The target is subunit S of a bacterial type I restriction-modification system, or possibly one domain of it. Its binding site combines helical surface with adjoining loops and mixes charged and hydrophobic side chains.

Target sequence: MVTEKQIKRCNAQLLFASNIRRIRLEKGFTQERVAELADLHTNYVSSVERGERNISICNIERIAFALDVPMSRLLEAV

The binder is an antibody Fv, numbered sequentially along each chain. Residues labelled VH or VL are the binder's, and all others are the target's. Nothing here is measured: every structure and every effect on binding is a model's prediction.

Starting design: VH: EVKLVESGPELKKPGETVKISCKASGFTSTKATMNWVKQAPGKGLKWMGWIFISDGKPTYADDFKGRFAFSLETSASTAYLQINNLKNEDTATYFCARRGYGPNRKIYWGQGTTLTVSS VL: DIVMTQAPATLSVTPGDRVSLSCRASQSIKTYLYWYQQKSHESPRLLLKYASTPLSGIPSRFSGSGSGSDFTLTINSVEPEDVGMYYCQNTATAIQTFGGGTKLEIK

A model of the two together, with the target as the first chain:
């Protein structure tokens, strides 16, 4: 039997992960640079990009600042 | 008060070197890039590149790979643009620009440094 | 590099006119575009971010529209103080090129 935690990666987490990785690479940043600009730990950004975190709205704002995009862009479908 | 103050006007001859400074004051975070922008007399703005304040790693636009170097003072409060082997076409105003921290994301500009290169 | 093309090069208008300044990118930049104003002998001033979002303190007569590769800065009712140069800038990629600019002048 699979636990709720083991299978709960909502579509938003995966969408967000994909969007920040794509935009980060387009802008030429490492995860380390994004974390620095967002005032977050590199391991946090790395785990977000793997879809492993249910990110808070405040941390979405920090990452949007680091990537220089509106917060809405990070949640848009490709 | 948050501001960028650039060094004063420069008059140089071809073949010389110039180093323009941009001193940042009033910023509460070093988590930014410093951008350099060239504007030749009567011409538009041309983005030269940027440097990460945290570790001094620069990125240059293609037209500025070579004779141009971005660097930082050890404290990282002052950024430098160095131009080696000056040419007449380097005559321009050079701006530094930096994004402020926070949700407003305002961009601060230096006042510009006028460089004249003439024989 | 993404090439940013602005048109017209010069725009001569009468105060009160509604004017539109064009900026085109050589490939899609979605909405990753800044608009700047530069008055004579001054540093550039950022007007709009993300193609259409005004900064605090920008007069409401300034608006932006467009996405992808075609963008427009609109001044709904030009005032004499709006004379100057207007630049668009790509912010979608590592190399953040400016357009050539549009000069706005009063007849």
């Amino acid at each position: 039997m699979v636990t709720e935690k083991q299978i709960k990666r909502c579509n938003a987490q995966l969408l967000f992960a994909s969007n920040i990785r794509r935009i980060r690479l387009e802008k030429g940043f490492t995860q380390e640079r994004v974390a620095e600009l967002a005032d977050l730990h590199t391991n946090y950004v790395s785990s977000v990009e793997r879809g492993e975190r249910n990110i808070s709205i405040c941390n979405i704002e920090r990452i949007a600042f680091a990537l220089d995009v509106p917060m809405s862009r990070l949640l848009e479908a490709v | 008060e948050v501001k960028l103050v650039e060094s004063g006007p420069e008059l140089k001859k071809p073949g010389e070197t110039v180093k323009i400074s941009c001193k940042a004051s009033g910023f509460t975070s070093t988590k930014a890039t410093m951008n350099w922008v060239k504007q030749a007399p009567g011409k538009g703005l041309k983005w030269m590149g940027w440097i990460f304040i945290s570790d001094g790693k620069p990125t240059y636009a293609d037209d500025f790979k070579g004779r141009f170097a971005f660097s930082l003072e050890t404290s990282a409060s002052t950024a430098y643009l160095q131009i080696n082997n000056l040419k007449n076409e380097d005559t321009a105003t050079y701006f530094c620009a930096r994004r402020g921290y926070g949700p407003n994301r305002k961009i601060y500009w230096g006042q510009g440094t006028t460089l004249t290169v003439s024989s | 590099d993404i090439v940013m093309t602005q048109a017209p090069a010069t725009l001569s208008v009468t105060p009160g006119d509604r004017v539109s300044l064009s900026c085109r990118a050589s490939q899609s930049i979605k909405t990753y575009l800044y608009w700047y104003q530069q008055k004579s002998h001054e540093s550039p001033r950022l007007l709009l971010k993300y193609a259409s979002t005004p900064l605090s303190g920008i007069p409401s007569r300034f608006s932006g529209s467009g996405s992808g590769s075609d963008f427009t800065l609109t001044i709904n009712s030009v005032e004499p103080e709006d004379v100057g140069m207007y630049y668009c800038q790509n912010t979608a990629t590592a190399i953040q090129t400016f357009g050539g600019g549009t000069k706005l002048e009063i007849k």

Q: Where does VH S54K land relative to the starting design, the current lead?

A: Below it in predicted binding. VH Ser54, in CDR-H2, hydrogen-bonds to Glu36, while the lysine design has no reliable pose. Lysine's charge should suit glutamate, so its length may be the problem.

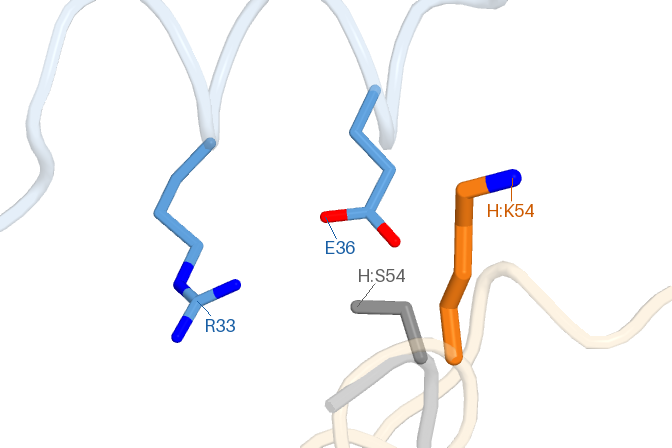
VH S54K near Arg33 and Glu36, with the old side chain gray, the new one orange and target residues blue. Only one of the repeated predictions is pictured each time, with dashes for its possible hydrogen bonds; the description keeps to bonds found in a majority of the models.

Q: What do VL Y32R and VL T91Y together do to binding?

A: They are predicted to weaken it greatly. VL Tyr32 (CDR-L1) rests against Val69 and Arg73, and the backbone of VL Thr91 (CDR-L3) hydrogen-bonds to Lys27. The new pose is uncertain. Repulsion from Arg73 or crowding by the added ring could be responsible.

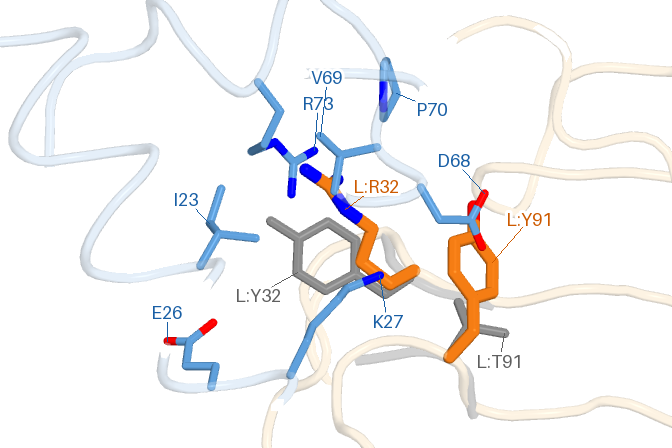
VL Y32R and T91Y with Lys27, Val69 and Arg73.

Q: Is the design with VH F52Y and VH D55W an improvement or a regression?

A: A large predicted regression. In CDR-H2, VH Phe52 nestles against Phe29, Arg33 and Leu37, and VH Asp55 forms a salt bridge with Arg33. No dependable pose emerges. The pair adds bulk and removes a complementary charge, and either could hurt.

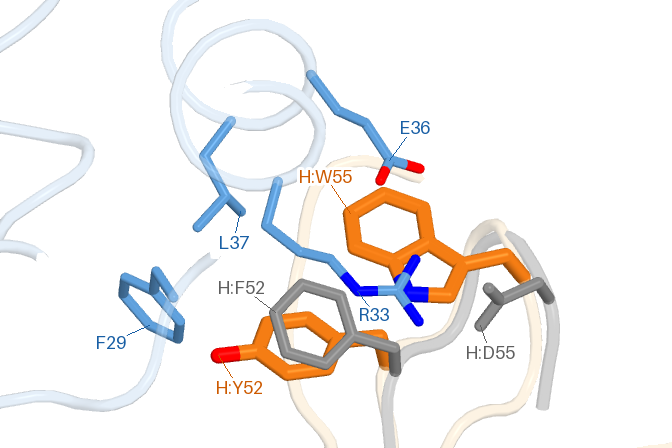
VH F52Y and D55W with Phe29, Arg33 and Leu37.

Q: Where does VL A92L land relative to the current lead?

A: Below it, as modelled. VL Ala92, in CDR-L3, only grazes Glu26 and Lys27. With leucine the pose is unresolved, perhaps because a larger, oily side chain fits poorly beside these charges.

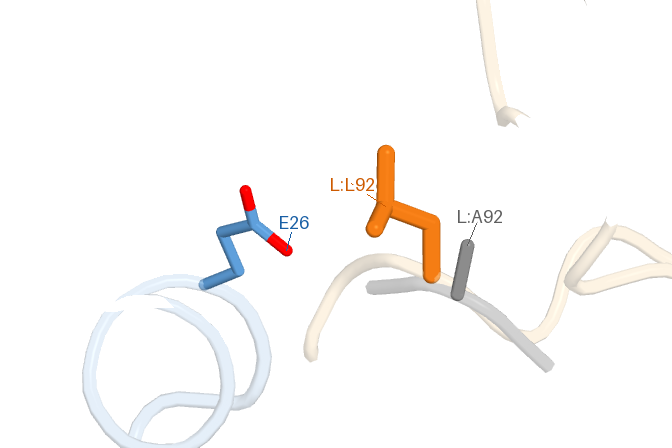
VL A92L beside Glu26.

Q: What do VH D55V and VH R99K do to binding?

A: They sharply weaken predicted binding, leaving no trustworthy pose. Valine cannot reproduce the salt bridge from VH Asp55 to Arg33. VH Arg99, in CDR-H3, pairs with Asp68 and contacts Phe65, including its backbone. Lysine keeps the charge, but the two replacements cannot be judged separately here.

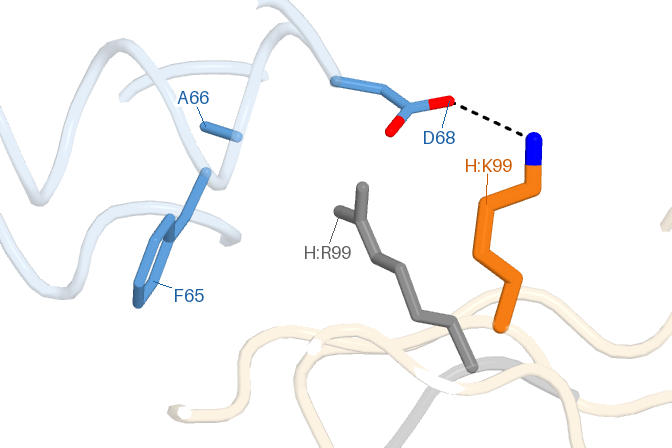
VH R99K with Phe65, Ala66 and Asp68.

Q: Is VH D55L an improvement or a regression?

A: A computed regression, with an uncertain pose. Leucine resembles aspartate in shape but cannot bridge to Arg33, suggesting that this spot prefers a polar side chain.

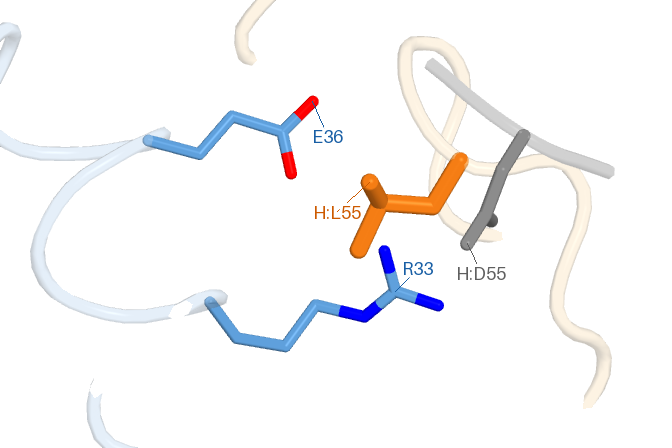
VH D55L near Arg33 and Glu36.

Q: Where does the design with VH D55Q and VL Y34K land?

A: On par with the current lead in predicted binding. VH Gln55 gives up the Arg33 salt bridge but touches and hydrogen-bonds to Glu36. In CDR-L1, VL Lys34 turns the tyrosine's hydrogen bond to Asp68 into a salt bridge. The gains and losses may cancel.

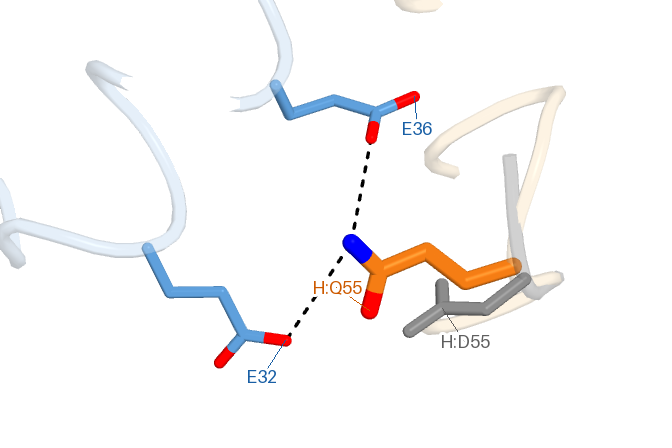
VH D55Q with Glu32 and Glu36.

Q: What does VH S54E do to binding?

A: It weakens predicted binding severely, and no pose is convincing. Glutamate puts a negative charge where serine bonds to Glu36, inviting repulsion. Since lysine also fares poorly, size probably matters too.

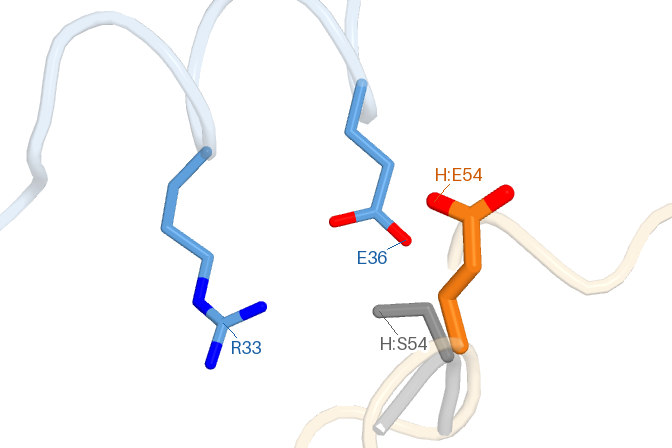
VH S54E near Arg33 and Glu36.

Q: Are VH F52I and VH S54A together an improvement or a regression?

A: Neither; they are predicted to perform on par. VH Ile52 retains only Leu37, and VH Ala54 loses the Glu36 bond. Other VH contacts with Phe29, Arg33 and Glu36 also go. VL Lys30 and VL Tyr32 newly engage Glu26, which may compensate.

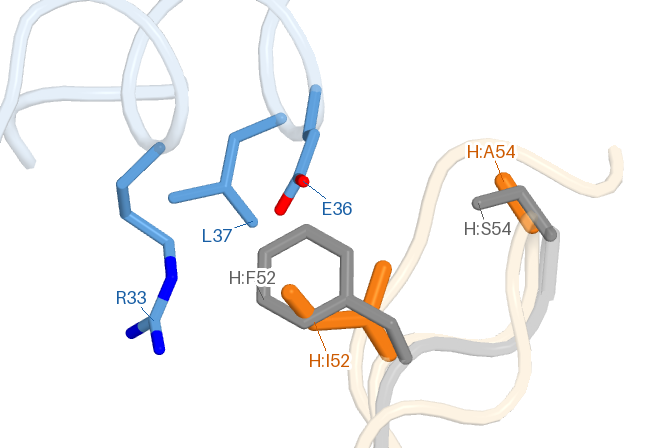
VH F52I and S54A with Arg33, Glu36 and Leu37.

Q: Where does the design with VH N104Y and VL L55V land?

A: Far above the current lead in predicted binding, so both replacements are kept. Neither position (CDR-H3 and CDR-L2) steadily contacts the target, before or after. However, VH Tyr101 moves from Phe65 to Leu37 and Ala66, VH Arg99 releases Phe65, and VH Ser54 gains a hydrogen bond to Arg33. The effect seems indirect, perhaps through loop shape, and neither replacement can be credited alone.

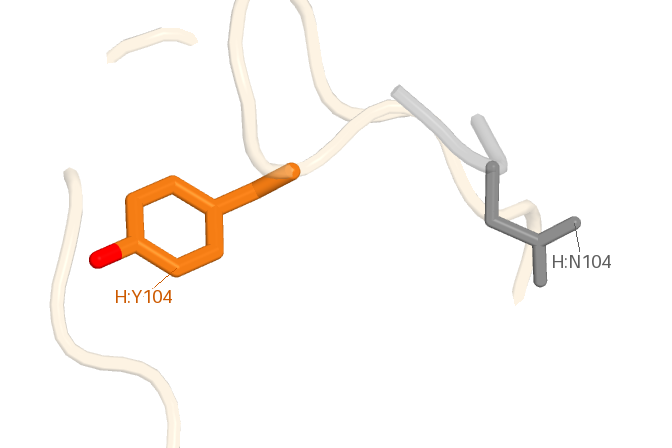
VH N104Y, with no target residue close enough to draw.

Q: What do VH K31N and VL A92Q do to binding?

A: They are expected to weaken it greatly. VH Lys31, in CDR-H1, lies against Leu37 and bridges to Asp39, while VL Ala92 skims Glu26 and Lys27. The new pose is unclear. Glutamine, like leucine, may be too large there, though its effect is not isolated.

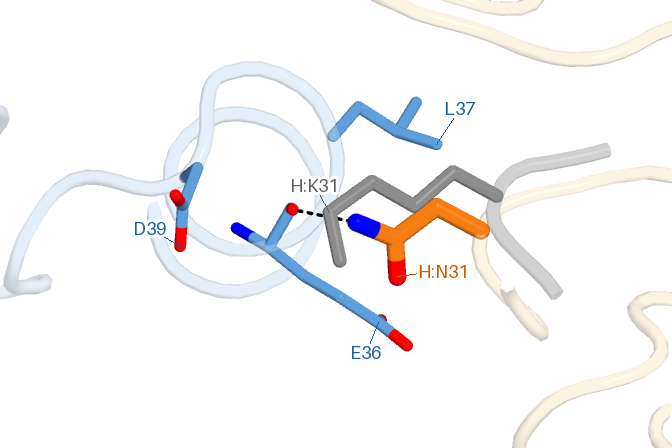
VH K31N with Glu36, Leu37 and Asp39.

Q: Is the design with VH R99K and VL K30S an improvement or a regression?

A: A predicted improvement, and it becomes the current lead. VH Lys99 keeps the Asp68 salt bridge and also presses against that residue. In CDR-L1, VL Ser30 removes a positive charge near Arg22 and brushes Arg73, while VL Tyr32 picks up Pro70. Reduced repulsion is plausible, but either replacement could contribute.

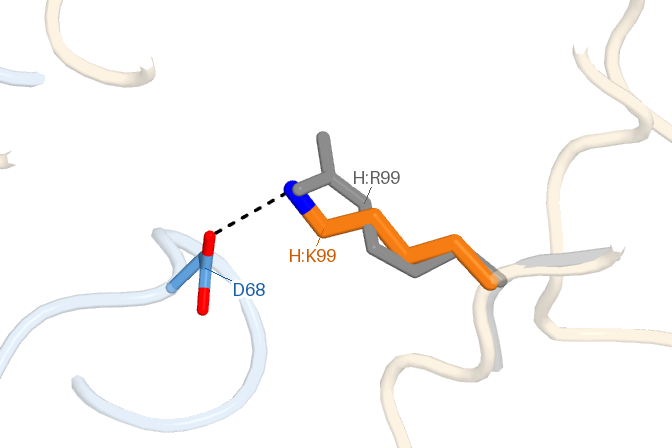
VH R99K beside Asp68.

Q: Where does VL S30P land relative to the current lead?

A: On par, as computed, so serine stays. Both side chains make only glancing contact with Arg73, suggesting some tolerance for compact, uncharged residues.

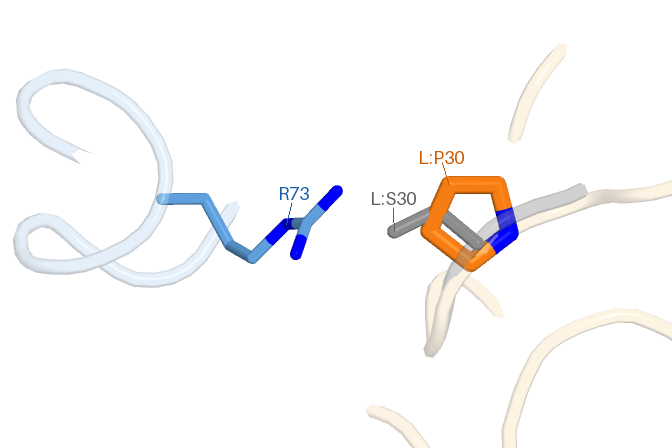
VL S30P beside Arg73.

Q: What does VL Y32D do to binding?

A: It strengthens predicted binding and is carried forward. Tyrosine's packing on Val69, Pro70 and Arg73 gives way to a salt bridge with Arg73. Matching that charge appears to be worth more than covering the patch with a ring.

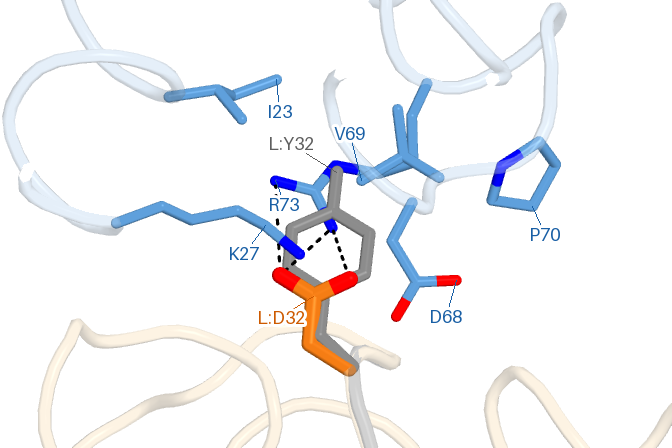
VL Y32D with Val69, Pro70 and Arg73.

Q: Are VH F52H and VL T91S together an improvement or a regression?

A: A modelled regression. VH His52 touches and hydrogen-bonds to Arg33 but lacks phenylalanine's contacts with Phe29 and Leu37, although VH Tyr101 now reaches Phe29. VL Ser91 preserves the backbone bond to Lys27. Lost hydrophobic packing is the likelier cause, though unproven.

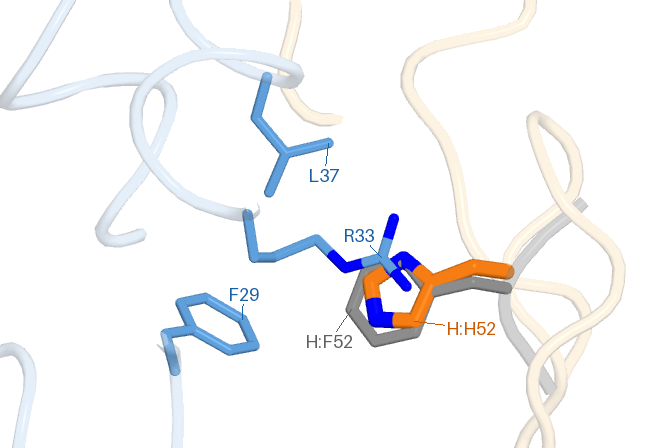
VH F52H with Phe29, Arg33 and Leu37.

Q: Where does the design with VL D32W and VL Y34L land?

A: Far below the current lead in predicted binding. VL Trp32 covers Val69, Pro70 and Arg73 but forfeits the salt bridge, and VL Leu34 loses the hydrogen bond to Asp68. New contacts elsewhere, including VL Thr31 with Arg73 and VH Tyr101 with Phe29, apparently cannot offset these two polar losses.

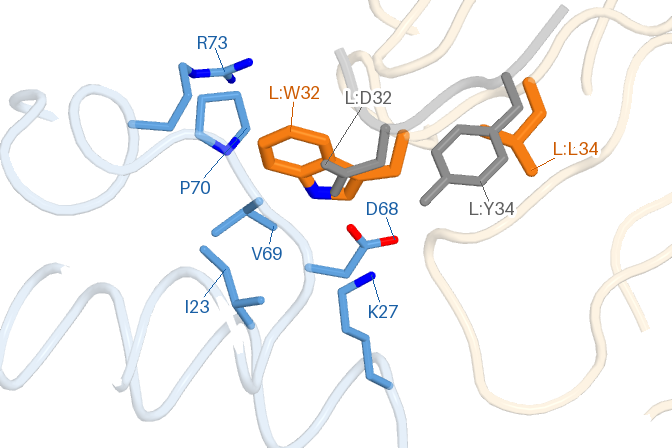
VL D32W and Y34L with Asp68, Val69, Pro70 and Arg73.

Q: What does VL D32R do to binding?

A: It weakens predicted binding drastically and leaves the pose in doubt. Reversing the charge opposite Arg73 probably turns attraction into repulsion, consistent with the earlier design carrying arginine here.

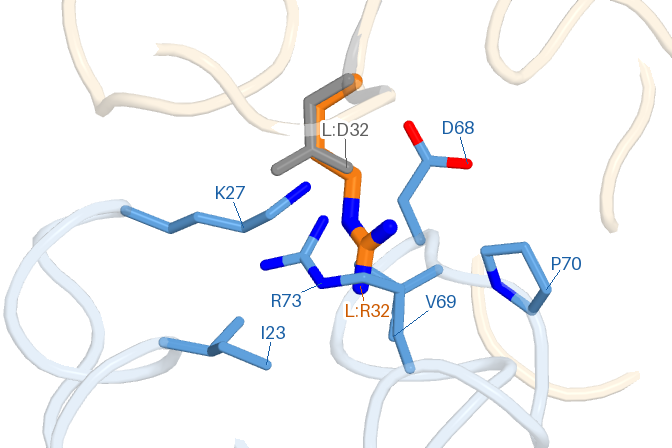
VL D32R with Lys27, Asp68 and Arg73.

Q: Is VH K31S an improvement or a regression?

A: Neither; predicted binding holds steady, and lysine stays. Serine keeps the contact with Leu37 and drops the one with Asp39, which therefore seems dispensable in this lead.

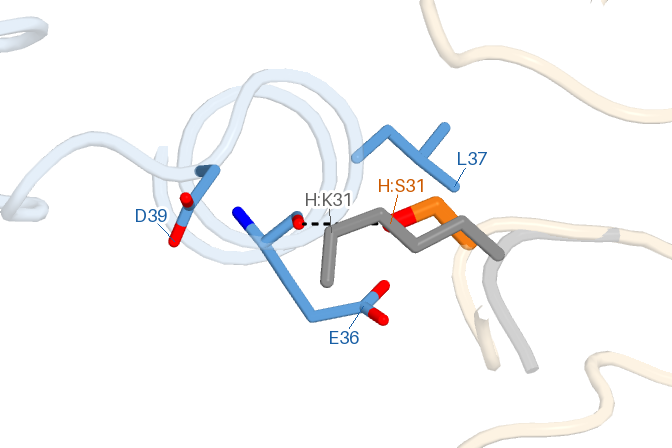
VH K31S with Glu36, Leu37 and Asp39.

The best design overall carries VH R99K and N104Y with VL K30S, Y32D and L55V. Its modelled interface is confident, and its predicted binding is far better than the starting design's.

Final design: VH: EVKLVESGPELKKPGETVKISCKASGFTSTKATMNWVKQAPGKGLKWMGWIFISDGKPTYADDFKGRFAFSLETSASTAYLQINNLKNEDTATYFCARKGYGPYRKIYWGQGTTLTVSS VL: DIVMTQAPATLSVTPGDRVSLSCRASQSISTDLYWYQQKSHESPRLLLKYASTPVSGIPSRFSGSGSGSDFTLTINSVEPEDVGMYYCQNTATAIQTFGGGTKLEIK

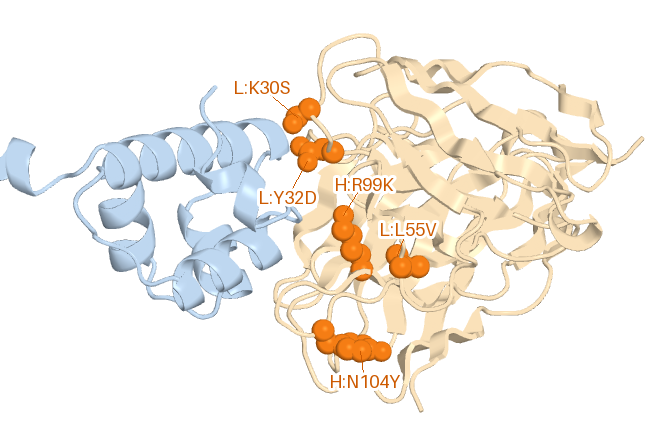
The final complex, with the target pale blue, the binder pale orange and side chains that differ from the start as orange spheres.

The predictions favor a binder that answers this target's charges. Arg73 suits aspartate at VL 32, with a compact, uncharged neighbor at VL 30. Asp68 takes lysine at VH 99 and hydrogen bonds from VL Tyr34 and VL Tyr50. Arg33 and Glu36 suit a small residue at VH 54 and a polar one at VH 55, serine and aspartate in the best design.

Aromatic side chains supply much of the packing: VH Trp50 and VH Phe52 on Phe29, VH Phe52 and VH Tyr101 on Leu37, and VL Tyr50 on Val69 and Pro70. The predictions also favor keeping VH Tyr104 and VL Val55 together, despite their lack of steady target contact. They disfavor arginine at VL 32, long charged residues at VH 54, hydrophobic residues at VH 55 and added bulk at VL 92.